Client: How does a nanobody grip a surface that mixes lysines and arginines with small polar groups and exposed hydrophobic side chains? That is the problem at this site on the KH-like domain of the GTPase Der from Chlorobium luteolum.

The target is: RKISTSALNRFLEEALAANHPSTRTGKELKIKYMTQIEAPWPVFAFFCNNPELVQTNFRKFLENKLREKFSLEGVTISLRFMQK

The starting nanobody is: EVQLVESGGGVVQPGRSLRLSCAASGFEIRYFIMHWVRQAPGKGLEWIGNIFGLGDTDYNPSLKSLVTISRDDSTNTLYLQMNSLRAEDTAIYYCARPSDGDIPDLHNPDALDYWGKGTLVTVSS

The predicted pose of the binder on its target:
């Protein structure tokens, strides 16, 4: 199942407004963009300034919100954080 | 239907500034990575820069001091501000967008699937 890039980035905007990510070092994590890439199961790519700043609690937050928003409960999904 | 229409080109003297526009329809530009690309006569495509959905910009290092990309989400319009124009900036200027689901190759214009028809900028004394 393919979710449009427009729907995903509207979701990203809302999710970041609801929960601004924090980091262990105080450096700012900027998530700039997301899209769903072609794969046998749903894989969501996030463009960010530094993937190593993504904490486990924030990753789980995004995963849970994705599942809730797009009815993916019980579906295997993958989140990829990419520096580009 | 995705459409991109560039405007604002024309003949301009060296050293002057020019702002190009790209009117988008069929999608909201705030949710995509939008690019500016140019093609000088007899040359290949040259990537100018992009703007991400949440507002960050990236630029071709050789052009970074001369260009600024911005957008107005209320009018769904992308802008390219060009300063200190030179004869070598004579080109057709395009705005472009990737397809849904593409992993962007941010600096490679060949990875972009939706293009406008372009607007010609001629820098001439």
């Amino acid at each position: 199942r393919k979710i449009s890039t427009s729907a995903l980035n509207r979701f990203l905007e809302e999710a970041l407004a609801a929960n601004h990510p924090s980091t262990r070092t105080g450096k700012e994590l900027k998530i700039k963009y997301m899209t769903q890439i072609e794969a046998p199961w749903p894989v969501f790519a996030f463009f960010c300034n530094n993937p190593e700043l993504v904490q486990t609690n924030f990753r789980k937050f995004l995963e849970n919100k994705l599942r809730e928003k797009f009815s993916l409960e019980g579906v295997t999904i993958s989140l990829r954080f990419m520096q580009k | 239907e995705v459409q991109l229409v560039e405007s604002g080109g024309g003949v301009v003297q060296p050293g002057r500034s020019l702002r190009l526009s790209c009117a988008a329809s069929g999608f909201e530009i705030r949710y995509f990575i939008m690019h500016w690309v140019r093609q000088a006569p007899g040359k290949g495509l040259e990537w100018i820069g992009n703007i991400f959905g949440l507002g960050d910009t990236d630029y071709n290092p050789s052009l970074k001091s001369l260009v600024t990309i911005s957008r107005d989400d209320s009018t769904n319009t992308l802008y390219l501000q060009m300063n200190s124009l030179r004869a070598e900036d004579t080109a057709i200027y395009y705005c472009a967008r990737p397809s849904d689901g593409d992993i962007p190759d941010l600096h490679n214009p060949d990875a972009l699937d939706y293009w406008g028809k372009g607007t010609l900028v001629t820098v001439s004394s």

Consultant: Every structure and binding change here is a computational prediction, not an observation. Numbering runs sequentially along each chain, without an antibody scheme, and every swap is in the binder.

Client: Does Y31I, in CDR1, compromise recognition of the target?

Consultant: Yes, predicted recognition suffers badly. Y31 lies against the target's helical S6, N9 and R10, with a backbone hydrogen bond to N9. The variant cannot be placed reliably, but a branched isoleucine probably cannot cover the helix as a flat ring does.

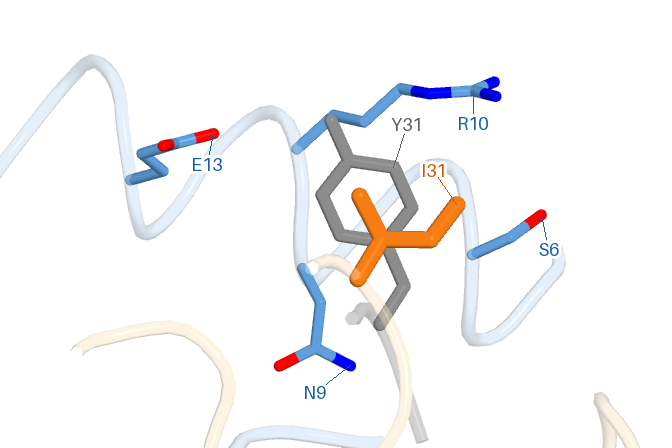
Y31I beside target S6, N9, R10 and E13, with the old side chain gray, the new one orange and target residues blue. The close-ups each come from a single predicted structure, whose polar contacts are dashed; only those that persist from model to model count as bonds in the text.

Client: Would G101Q, in CDR3, be expected to bind less well than the starting design?

Consultant: No, comparable binding is expected. Glycine's backbone hydrogen bond to target T35 gives way to a glancing contact with target K2. The contacts don't explain why that costs so little. Glycine stays.

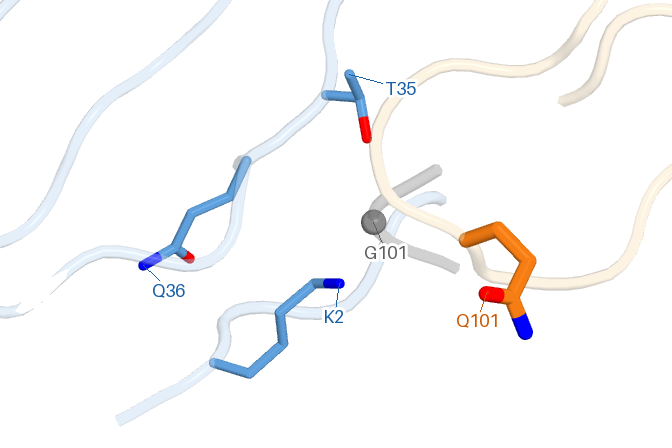
G101Q beside target K2, T35 and Q36.

Client: What's the likely effect of F52M, in CDR2?

Consultant: Likely a loss in binding. F52 rests on target K32, and lysine's hydrocarbon stem makes a good partner for a ring. Methionine's placement is uncertain, but it may be too flexible to substitute.

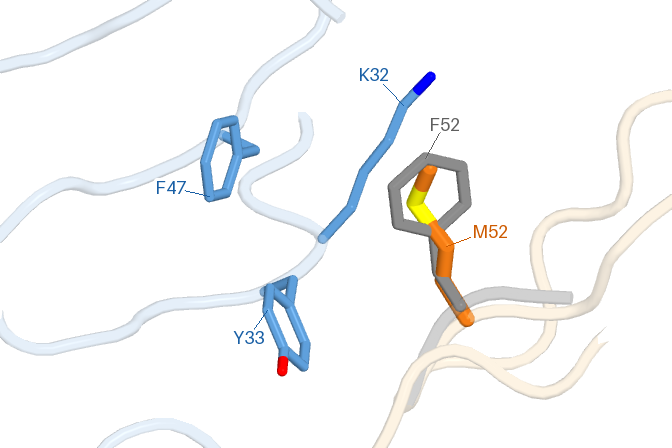
F52M beside target K32, Y33 and F47.

Client: Does F52I make the association less stable?

Consultant: Yes, it is predicted to become less stable, again with no dependable structure. Two nonaromatic, greasy replacements both fall short, suggesting that hydrophobicity alone is not enough against target K32.

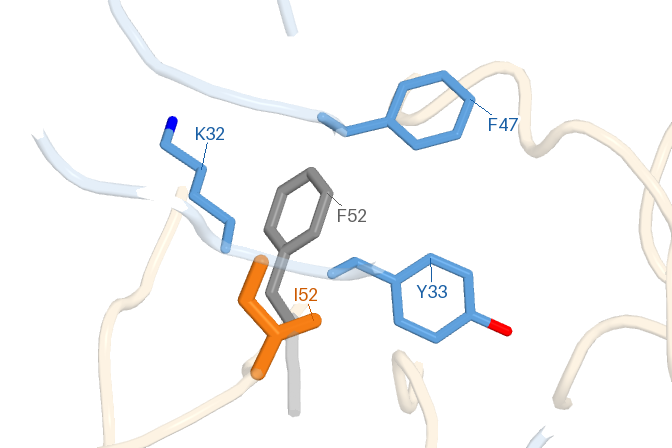
F52I beside target K32, Y33 and F47.

Client: Does Y31N compromise recognition?

Consultant: Yes, modelled recognition is compromised, though less than with isoleucine. The new contacts are unclear; a small amide presumably lacks the ring's area against the target helix. The starting sequence remains the best design so far.

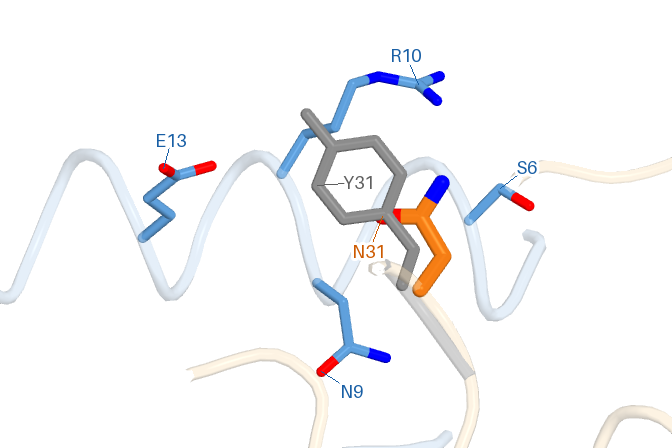
Y31N beside target S6, N9, R10 and E13.

Client: Would weaker binding be expected from F32W, in CDR1?

Consultant: No; better binding is predicted. Tryptophan keeps phenylalanine's packing on target T5 and adds a hydrogen bond to target S6, plausibly through its ring NH. Elsewhere, binder D100 gains hydrogen bonds to target T5, and binder F52 meets target K84. F32W is carried forward.

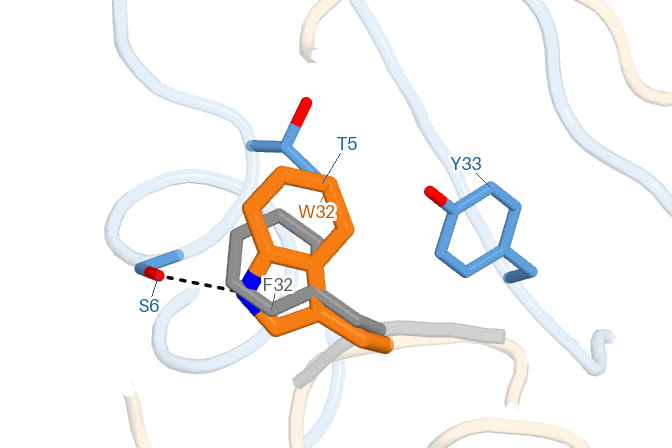
F32W beside target T5, S6 and Y33.

Client: What's the likely effect of adding P104K, in CDR3?

Consultant: Likely a large gain in binding. Proline's packing on target F47 goes, as does binder F52's contact with target K84, which the new lysine only grazes. However, binder I103 gains a backbone hydrogen bond to that same K84. Removing the rigid proline may let the loop settle, since the lysine's own contact explains little. F32W/P104K is now the best design so far.

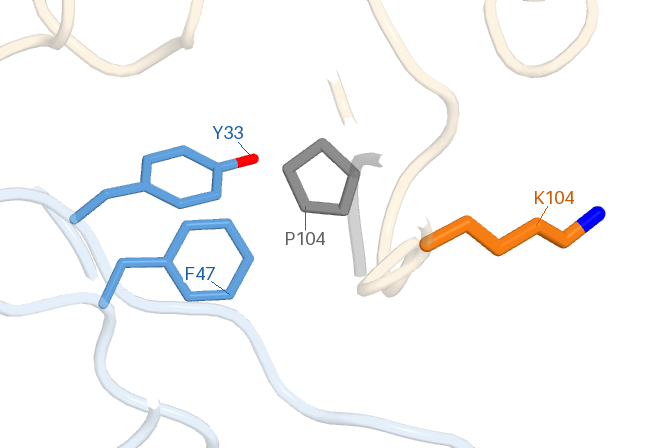
P104K beside target Y33 and F47.

Client: Does W32Y make that design's association less stable?

Consultant: No, computed stability is about the same. Tyrosine also sits against target T5 and hydrogen bonds to S6, so either polar aromatic seems to serve. Binder D100 gains packing on target T5, while binder L54 loses target L12. Tryptophan is retained.

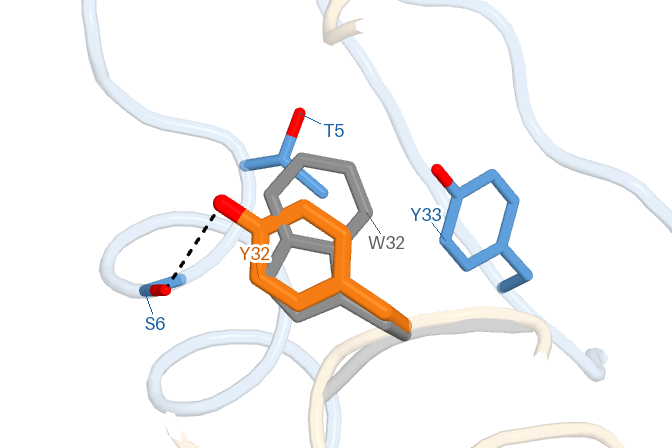
W32Y beside target T5, S6 and Y33.

Client: Does I29L, in CDR1, compromise recognition?

Consultant: No, predicted recognition is essentially unaffected. Neither isomer makes lasting contact with the target, which probably explains the indifference. Isoleucine stays.

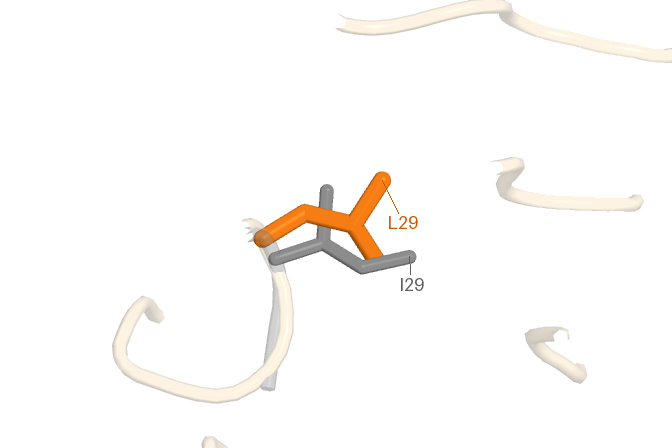
I29L, with no target residue close enough to be drawn.

Client: Would D100G, in CDR3, be expected to bind less well than the best design so far?

Consultant: Yes, much weaker binding is expected. The aspartate forms a salt bridge with target K2 and a hydrogen bond to target T5. Glycine has no side chain to do either, and merely brushes target T5 and T35.

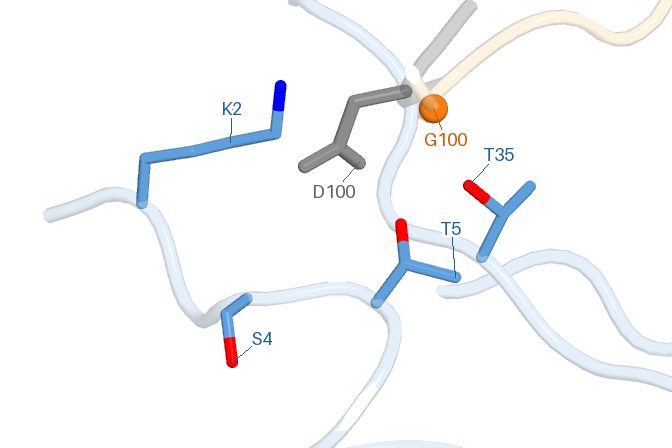
D100G beside target K2, S4, T5 and T35.

Client: What's the likely effect of F52N?

Consultant: Likely a large loss in binding, beyond that with methionine or isoleucine. No reliable arrangement emerges, but asparagine gives up both the ring and the hydrophobic surface facing target K32, which may explain the steeper cost.

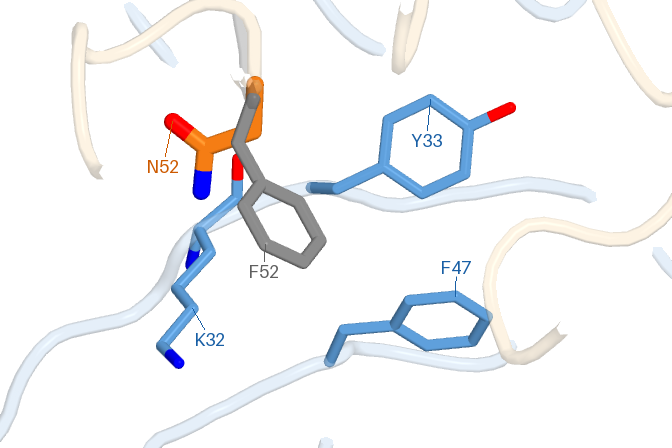
F52N, laid onto the earlier design's pose, beside target K32, Y33 and F47.

Client: Does L54Y, in CDR2, make the association less stable?

Consultant: No, modelled stability hardly changes. Leucine nestles against target L12, E13 and K32, whereas tyrosine leans on target L16. This step looks like an even trade of packing surfaces, and leucine is kept.

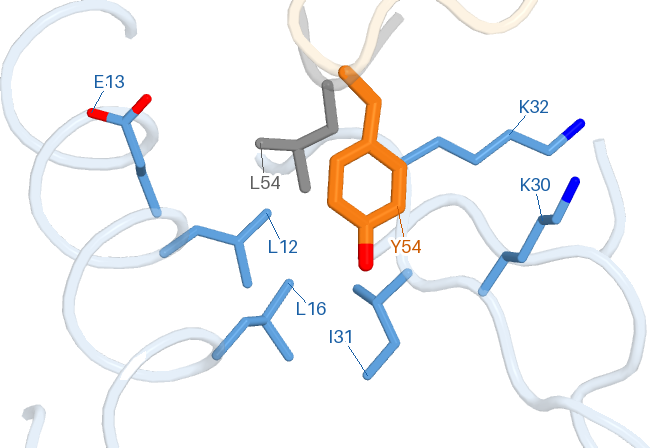
L54Y beside target L12, E13, L16 and K32.

Client: Does I103Q, in CDR3, compromise recognition?

Consultant: Yes, recognition is predicted to weaken. Glutamine keeps the backbone hydrogen bond to target K84 but loses isoleucine's packing on target I37, F47 and M82. A polar amide appears poorly suited to that hydrophobic patch.

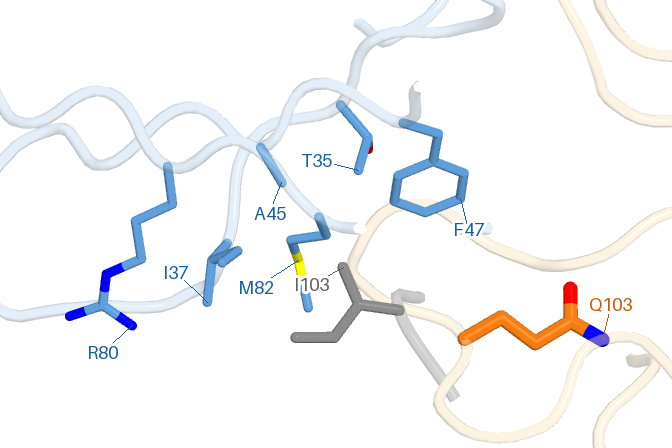
I103Q beside target I37, A45, F47 and M82.

Client: Would weaker binding be expected from D100N?

Consultant: Yes, far weaker binding is predicted. Asparagine has nearly aspartate's shape but no charge to pair with target K2. Its contacts cannot be assigned with confidence, yet together with the glycine result, this points to the negative charge as what matters.

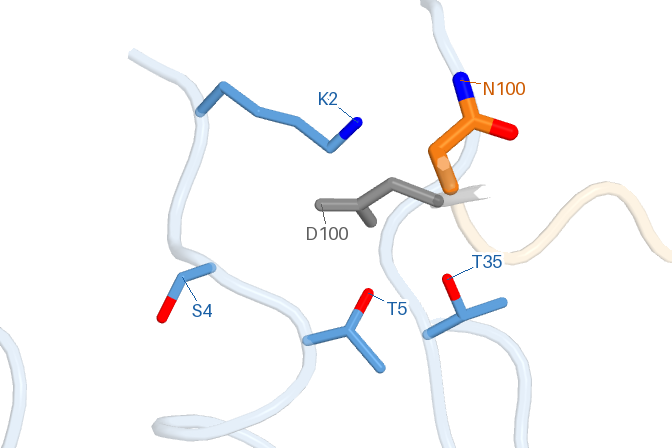
D100N beside target K2, S4, T5 and T35.

Client: What's the likely effect of D102L, also in CDR3?

Consultant: Likely a large loss in binding. Aspartate only skims target T35 and F47. Leucine gains packing on target I37, but binder I103 loses target M82. Leucine may displace its neighbor, or aspartate may support the loop's shape or complement the target's positive charges. The contacts alone don't account for so large a drop.

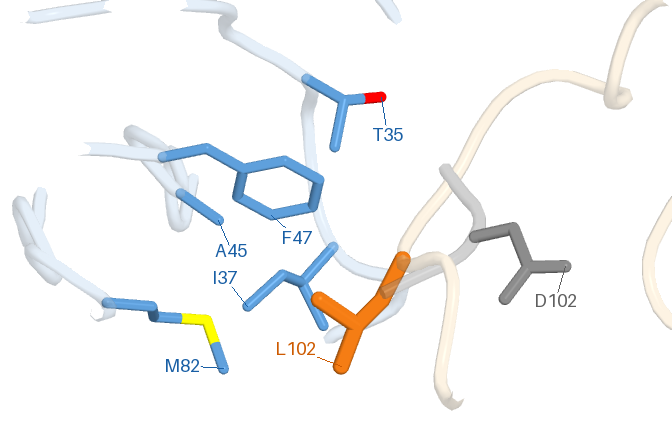
D102L beside target T35, I37, F47 and M82.

Client: Does K104G make the association less stable?

Consultant: No, it is predicted to become more stable. Where lysine scarcely reaches target K84, glycine makes a backbone hydrogen bond to it. Glycine's flexibility may permit that geometry, and removing a positive charge near a target lysine may also help. This swap is kept.

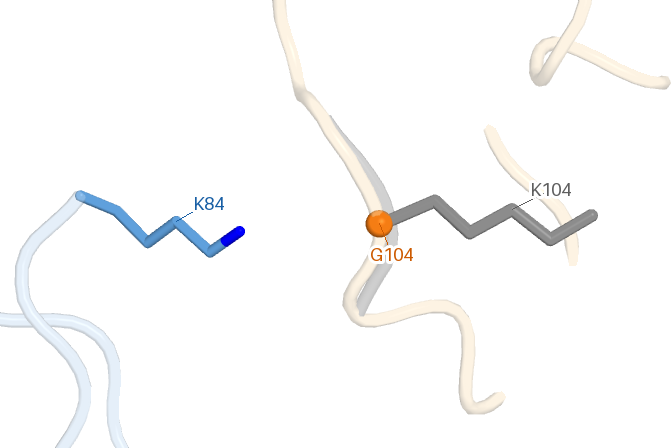
K104G beside target K84.

Client: Which design comes out best overall?

Consultant: The one carrying F32W/P104G relative to the start. It is predicted to bind far better, and its interface is modelled with confidence.

Its sequence is: EVQLVESGGGVVQPGRSLRLSCAASGFEIRYWIMHWVRQAPGKGLEWIGNIFGLGDTDYNPSLKSLVTISRDDSTNTLYLQMNSLRAEDTAIYYCARPSDGDIGDLHNPDALDYWGKGTLVTVSS

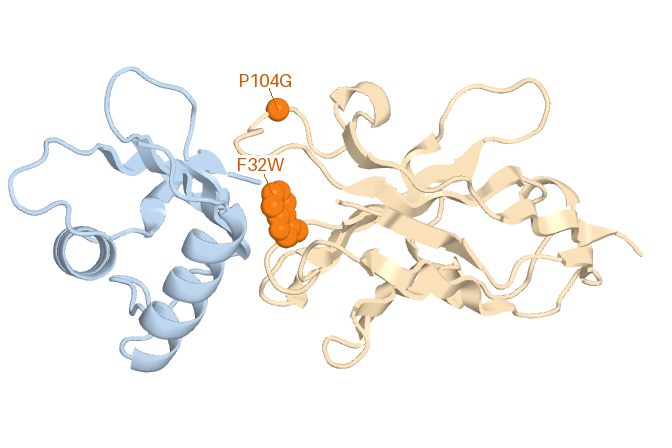
The whole final complex, with the target pale blue, the binder pale orange and the changed residues of F32W/P104G as orange spheres.

Client: So what does this target want from a binder?

Consultant: The predictions favor aromatic rings at three binder positions: Y31 along the target helix, tryptophan or tyrosine at 32 against target T5 and S6, and F52 on target K32. In CDR3, they favor a negative D100 for target K2 and T5, a hydrophobic I103 for target I37, F47 and M82, and glycine at 104, with backbone hydrogen bonds from both 103 and 104 to target K84.

Salt bridges also link binder E28 to target R10, binder R30 to target E13, and binder D56 to target K30 and K32, though no step tests them. Binder positions 29, 54 and 101 each tolerate the one swap tried.

The predictions argue against removing the binder's rings at 31 or 52, neutralizing D100, making 103 polar or keeping proline at 104. They also disfavor trading binder D102 for leucine, however little that aspartate touches the target.